# Fitting a minibinder to integration host factor

A phenylalanine sits on one of the target's strands, among oily side chains that spread onto neighbouring helices, with lysines and arginines farther along. The target is integration host factor subunit beta from Halomonas organivorans, and its partner here is an 85-residue minibinder. All structures and binding outcomes below are computed, not measured.

Target sequence: MTKSELIEQIAMRQPELSVKDVEAAVRMILDDITDTLADGGRVEIRGFGSFSLHYREPRIGRNPKTGEPVALDGKFVPHFKPGKELREQVDASRALGY

Starting binder: MSNFSKLAIQLLIFILAAAEYFDEDDEDDFVEFGKDLMEFFKKKYGDSPEAKKARKVILQLFGSILKEKFGFSDEEVEKFIKENQ

Folding the sequences together gives this model.
């Protein structure tokens, strides 16, 4: 699904809003998420989990087109964490074997 | 709108925003991000028809990004989707 397809699906379910208004709203939400992450914040999806930037240490990757090694500098990348209730349930089950 | 439709839309919007933080050389990081997200989705919601439909929609977005940003072929995208359904 592309961004344009997402905008169209929302507009079909909200007929009182124009496609242009839906596009503007989606852009505002995307910008807010991007700004929140850039400021070191967390973006929460209620009932599911949260997203934040985590430091990925320098490592050797591969160029997918050539297969040759590529040195990757350390950087911050998005990381998903399940919600506290889900995370505790999974961790306890695996750690204790229940 | 059902709870799955709302969740799927929220995840699609977030995935679009998150993709801006992965450079074209960060393919492995983006693939891992997608796999982790789908694993948690499947654990939480199981394999009901509604959950499978939501996963397909989300995986199609990941596939589109993999193709457009990371140069995946159609075959590579199909493999990614199949492995993570």
């Amino acid at each position: 699904m592309t961004k344009s397809e997402l905008i169209e699906q929302i507009a079909m379910r909200q007929p009182e809003l124009s496609v242009k208004d839906v596009e503007a709203a989606v852009r505002m939400i995307l910008d807010d998420i991007t700004d929140t992450l850039a400021d070191g914040g967390r973006v929460e999806i209620r009932g599911f989990g949260s997203f934040s930037l985590h430091y990925r240490e320098p490592r050797i990757g591969r160029n997918p087109k050539t297969g040759e090694p590529v040195a990757l500098d350390g950087k911050f990348v998005p990381h998903f964490k399940p919600g506290k209730e889900l995370r505790e349930q999974v961790d306890a089950s695996r750690a204790l074997g229940y | 709108m059902s709870n799955f439709s709302k969740l799927a839309i929220q995840l699609l919007i977030f995935i679009l925003a998150a993709a801006e933080y992965f450079d074209e050389d960060d393919e492995d990081d983006f693939v891992e991000f997608g796999k982790d997200l789908m694993e948690f989705f499947k654990k939480k919601y199981g394999d009901s028809p509604e959950a499978k439909k939501a996963r397909k929609v989300i995986l199609q977005l990941f596939g589109s990004i993999l193709k457009e940003k990371f140069g995946f072929s159609d075959e590579e995208v199909e493999k990614f989707i199949k492995e993570n359904q």

Each mutant alters the working design, the best binder so far.

## 1. L11N/F14L

In the binder's first helix, L11 rests on target I45, F48 and F51, and F14 on target I33 and F51. Does L11N/F14L gain binding?

No, it is predicted to lose binding, and no reliable complex emerges. A polar asparagine probably suits this oily patch poorly, though the smaller leucine may contribute.

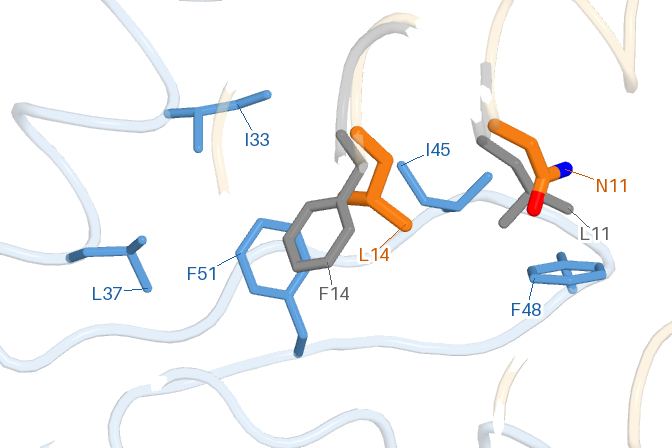
L11N/F14L near target I33, I45, F48 and F51, with old side chains gray, new ones orange and target residues blue. These views use one predicted model apiece and draw its polar contacts as dashes; the discussion ignores those that don't recur across predictions.

## 2. L12M/F14M

Binder L12 touches target M1 and L6, while F14 meets target I33 and F51. How does binding shift, if at all, with L12M/F14M?

The prediction shifts upward, making this the working design. M12 keeps only target L6, but M14 adds target V43, perhaps because flexible methionine fits where a rigid ring cannot.

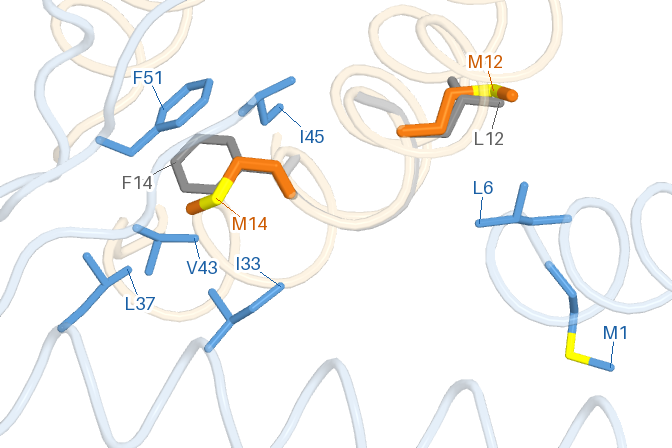
L12M/F14M beside target M1, L6, I33, V43 and F51.

## 3. M14F/K44N

Binder M14 contacts target I33, V43 and F51, and second-helix K44 hydrogen-bonds to the target's G47 backbone. Does M14F/K44N undermine the working design?

Yes, predicted binding weakens. The restored ring keeps those partners and adds target I45, while N44 has no lasting contact. Binder Y45 now bonds to target G47, so contacts alone hardly explain the loss.

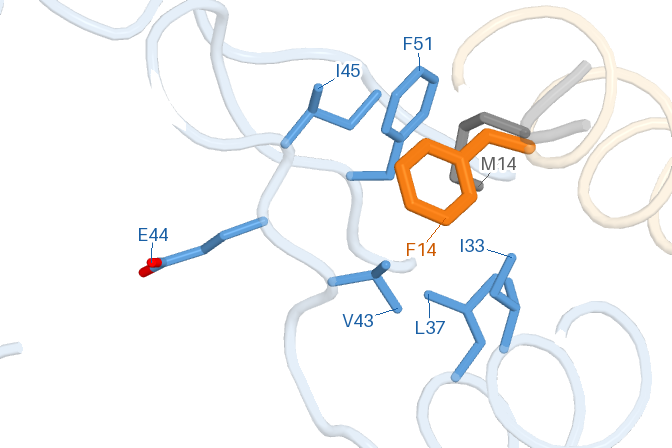
M14F among target I33, V43, I45 and F51.

## 4. F4L/D36E/F40Y

Binder F4 and D36 have no stable partners, while second-helix F40 lies against target F48, F80 and P82. Is F4L/D36E/F40Y an improvement?

Yes, a predicted improvement, and it is carried forward. Y40 keeps the ring's packing and adds a hydrogen bond to the target's F48 backbone. That is a plausible cause, since L4 and E36 remain unengaged.

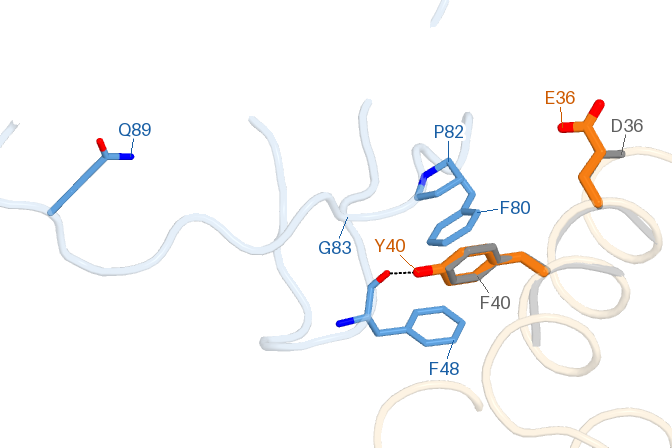
D36E/F40Y near target F48, F80 and P82.

## 5. L16I/V57T

Binder L16 touches target K3, and third-helix V57 grazes target M1. Should L16I/V57T count as a gain in binding?

No, predicted binding is about level, so the working design stays. I16 adds target L30 and T57 still grazes target M1. These similarly sized replacements apparently matter little.

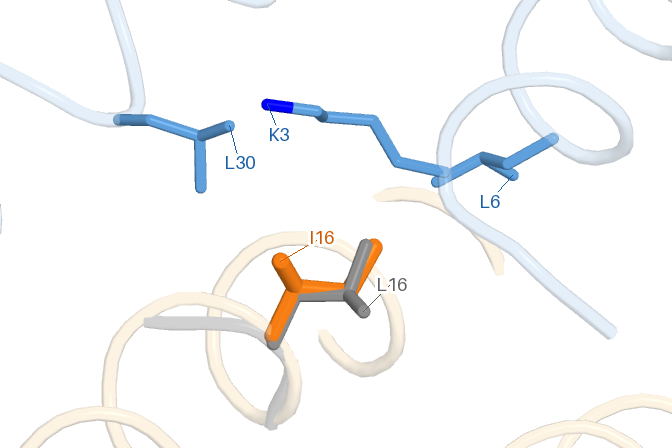
L16I beside target K3, L6 and L30.

## 6. Q10K/Y21N

Binder Q10 leans on target I45. Y21, ending the first helix, touches target T34, L37, L53 and P78 and hydrogen-bonds to the T34 and A38 backbones. Which way, if any, does Q10K/Y21N move binding?

Upward, in the prediction, and both changes stay. K10 only brushes target I45. N21 retains target L53, P78 and the T34 bond, and binder A17 gains a backbone hydrogen bond to T34. A smaller residue may let the helix settle better, despite contacts lost elsewhere.

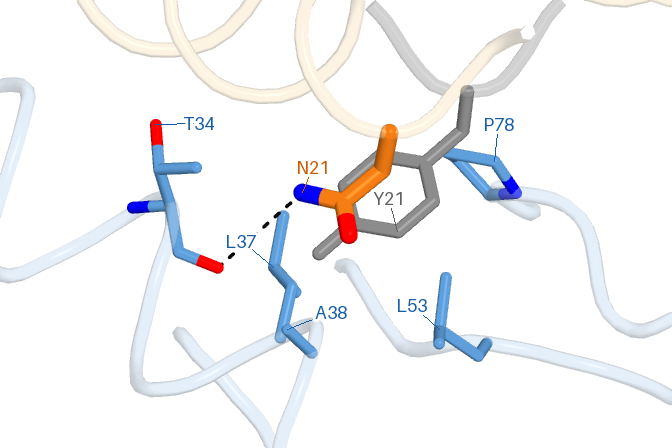
Y21N among target T34, L37, A38, L53 and P78.

## 7. K6N/A18P/E27G/Y40E

Binder K6 has no regular partner, A18 touches target P78, E27 touches target P64, and Y40 covers target F48, F80 and P82. Does K6N/A18P/E27G/Y40E undercut what already works?

Yes, predicted binding falls sharply, with no dependable pose. Proline could disturb the first helix, and glutamate trades an aromatic ring for a charge beside oily residues.

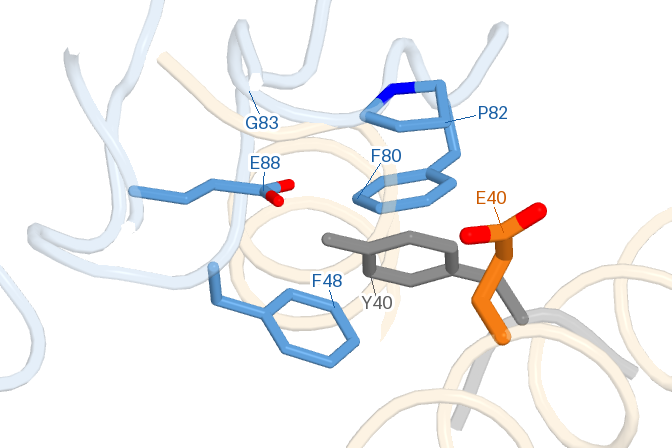
Y40E, laid onto the earlier pose, near target F48, F80 and P82.

## 8. K6D/D28E/L37P/K44L

Binder K6 is unengaged, D28 pairs with target R59, L37 contacts target F48, F51 and F80, and K44 skims target G47 and F48. Does K6D/D28E/L37P/K44L improve binding?

Yes, computed binding improves, and this becomes the working design. D6 stays unengaged, E28 keeps the salt bridge, P37 retains target F48 and F80, and L44 reaches target L86. That leucine pairing may help, but proline within a helix is a surprise, and binder Y40 loses its hydrogen bond.

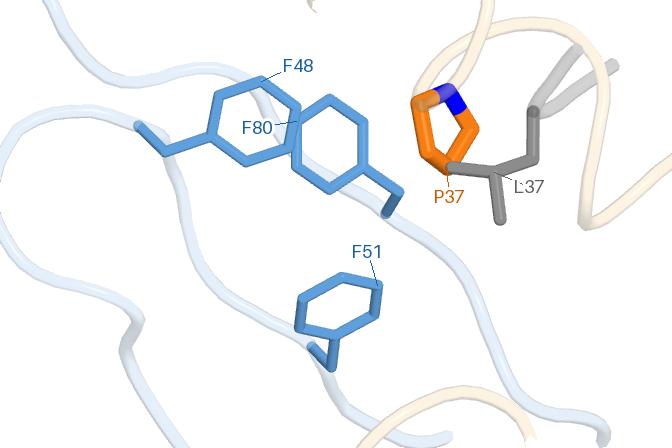
L37P beside target F48, F51 and F80.

## 9. A18S/G34A/Q60E

Binder A18 sits against target P78, G34 has no steady partner, and Q60 hydrogen-bonds to the target's M1 backbone. Is A18S/G34A/Q60E a gain-of-binding mutant?

No, the predicted loss is large, without a convincing complex. Serine brings polarity to a nonpolar contact, and glutamate lacks glutamine's hydrogen-bond donor; either could matter.

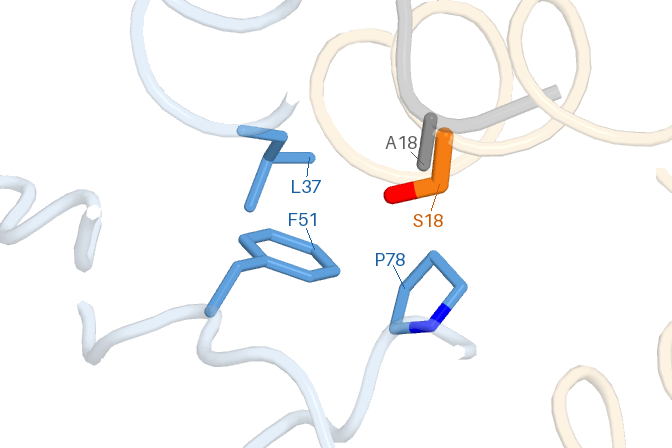
A18S near target L37, F51 and P78.

## 10. F41Y/K43L

In the binder's second helix, F41 meets target F48 and K43 grazes target V90. Does binding shift with F41Y/K43L?

It shifts far downward in the prediction, and placement becomes uncertain. The added hydroxyl may be hard to accommodate, or losing lysine may hurt.

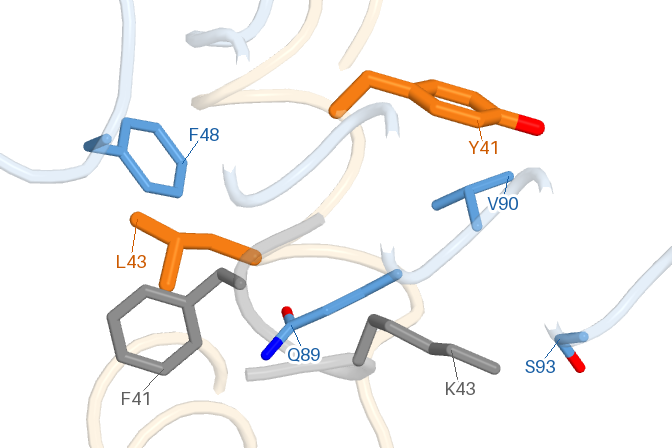
F41Y/K43L, laid onto the earlier pose, near target F48 and V90.

## 11. A18S/K43L/V57K

Binder A18 contacts target P78, K43 skims target V90, and V57 rests on target M1. Does A18S/K43L/V57K weaken the working design?

Yes, the modelled drop is steep, with no trustworthy pose. A18S and K43L have each appeared in another losing mutant, making both suspects, though V57K also puts charge against methionine.

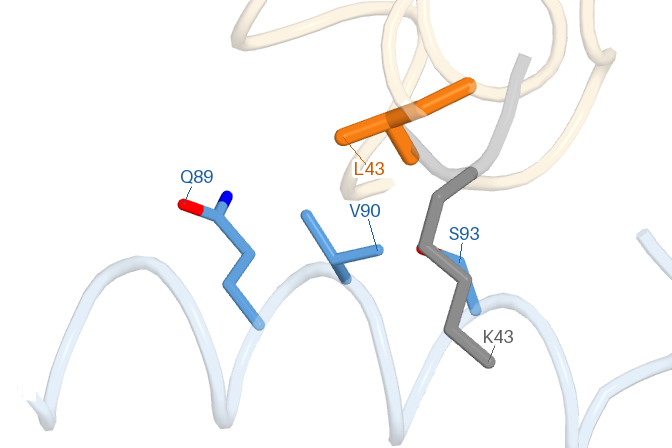
K43L beside target Q89, V90 and S93.

## 12. F22M/F72E

In the binder's loops, F22 covers target V77 and P78, and F72 touches target P64. Is F22M/F72E a better binder?

No, it is a predicted regression. M22 holds only target P78, E72 loses its partner, and binder A17 loses its bond to target T34. Flat rings probably suit these prolines better.

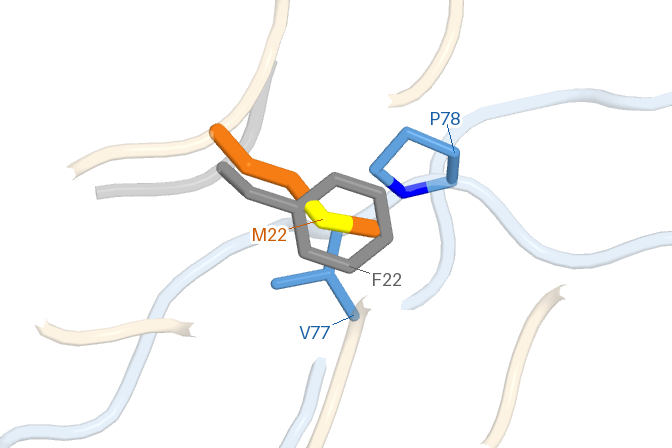
F22M beside target V77 and P78.

## 13. L11F/F33L

Binder L11 touches target I45 and F48, and second-helix F33 spans target F51, P78 and H79. Does L11F/F33L add binding?

No, it is expected to lose a great deal. F11 gives up target I45, L33 gives up target F51, and binder M14 and N21 shed contacts too. Exchanging large and small side chains seems to spoil the fit, even though both remain hydrophobic.

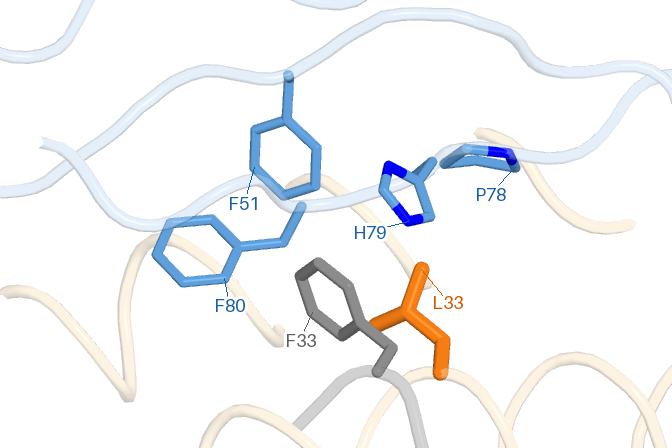
F33L against target F51, P78, H79 and F80.

## 14. D25N/F41N

Binder loop residue D25 brushes target L72, while F41 presses on target F48. What does D25N/F41N do to binding?

Predicted binding drops heavily, leaving no credible pose. With both tyrosine and asparagine appearing in losses, position 41 may need a wholly nonpolar side chain, though D25N also removes a charge.

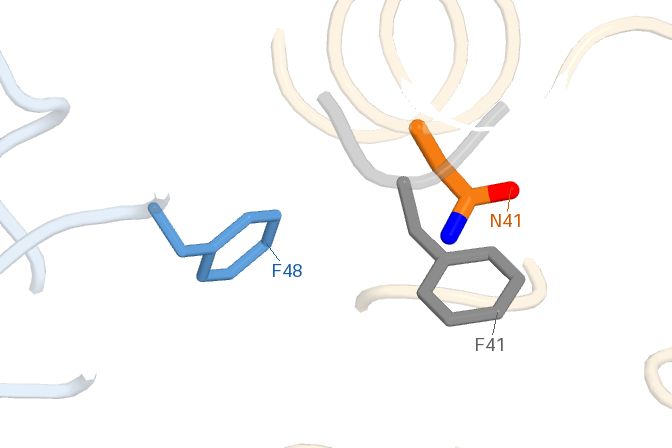
F41N, laid onto the earlier pose, beside target F48.

## 15. L11E/P37H/Q60N

Binder L11 contacts target I45 and F48, P37 contacts target F48 and F80, and Q60 bonds to the target's M1 backbone. Does L11E/P37H/Q60N erode the working design's hold?

Yes, severely by prediction, and no reliable arrangement appears. Glutamate in the oily patch is a likely cause, alongside a bulkier histidine and a shortened amide.

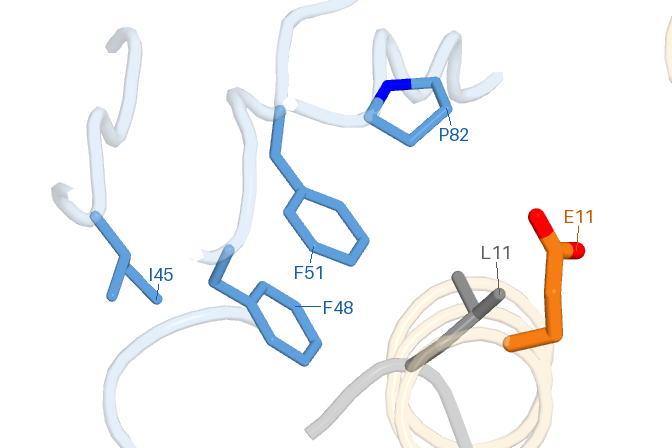
L11E among target I45, F48, F51 and P82.

## 16. A17T/E36T

Binder A17 nestles against target L30 and I33, its backbone bonding to target T34, and E36 touches target F80. Does A17T/E36T represent an improvement?

No, it is a large predicted regression. T36 retains target F80, but T17 keeps only target I33, and binder E20 and N21 lose their links to target T34. Branched threonine may crowd a spot that fits alanine.

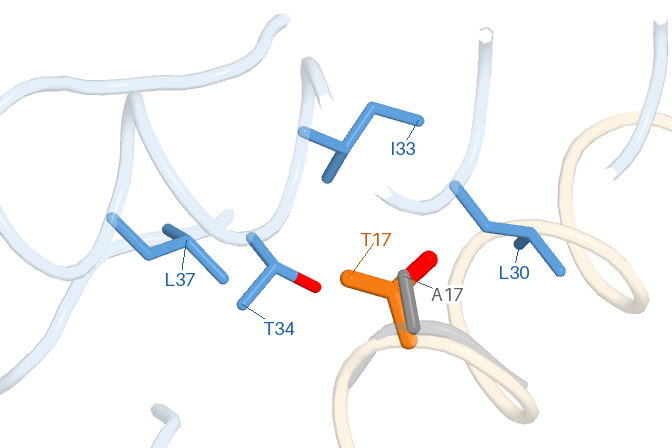
A17T beside target L30, I33, T34 and L37.

## What this target wants

The best design is mutant 8, which also inherits the changes of mutants 2, 4 and 6. It is predicted to bind far better than the start, with a confidently modelled interface.

Final binder: MSNLSDLAIKLMIMILAAAENFDEDDEEDFVEFGKEPMEYFKKLYGDSPEAKKARKVILQLFGSILKEKFGFSDEEVEKFIKENQ

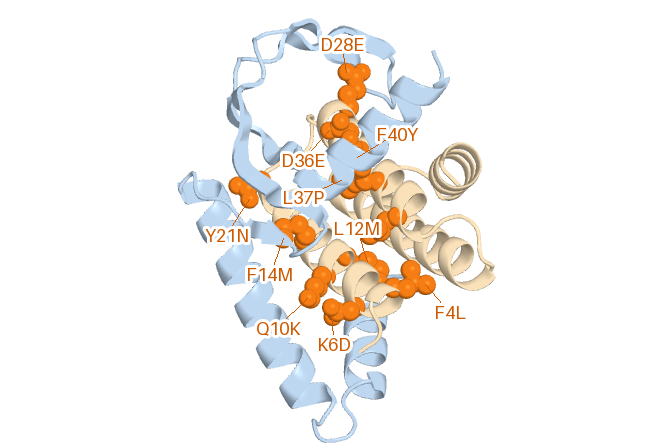
The final complex, target pale blue and binder pale orange, with side chains that differ from the start as orange spheres.

The predictions favor a closely fitted hydrophobic core. Binder L7, L11, P37, Y40 and F41 surround target F48, flexible M14 and aromatic F33 meet target F51, and L44 reaches target L86. They also favor small residues at binder 17 and 18, asparagine at 21 near target T34, and rings at 22 and 72 against target prolines. Acidic binder D23, D26, E28 and D29 complement the target's R56, R59 and K75, though that pairing is never directly tested.

The predictions argue against polarity at binder 11, 18 and 41, charge at 40, extra bulk at 11 or 17, a smaller residue at 33, and leucine at 43. Because every mutant combines changes, these preferences remain inferences.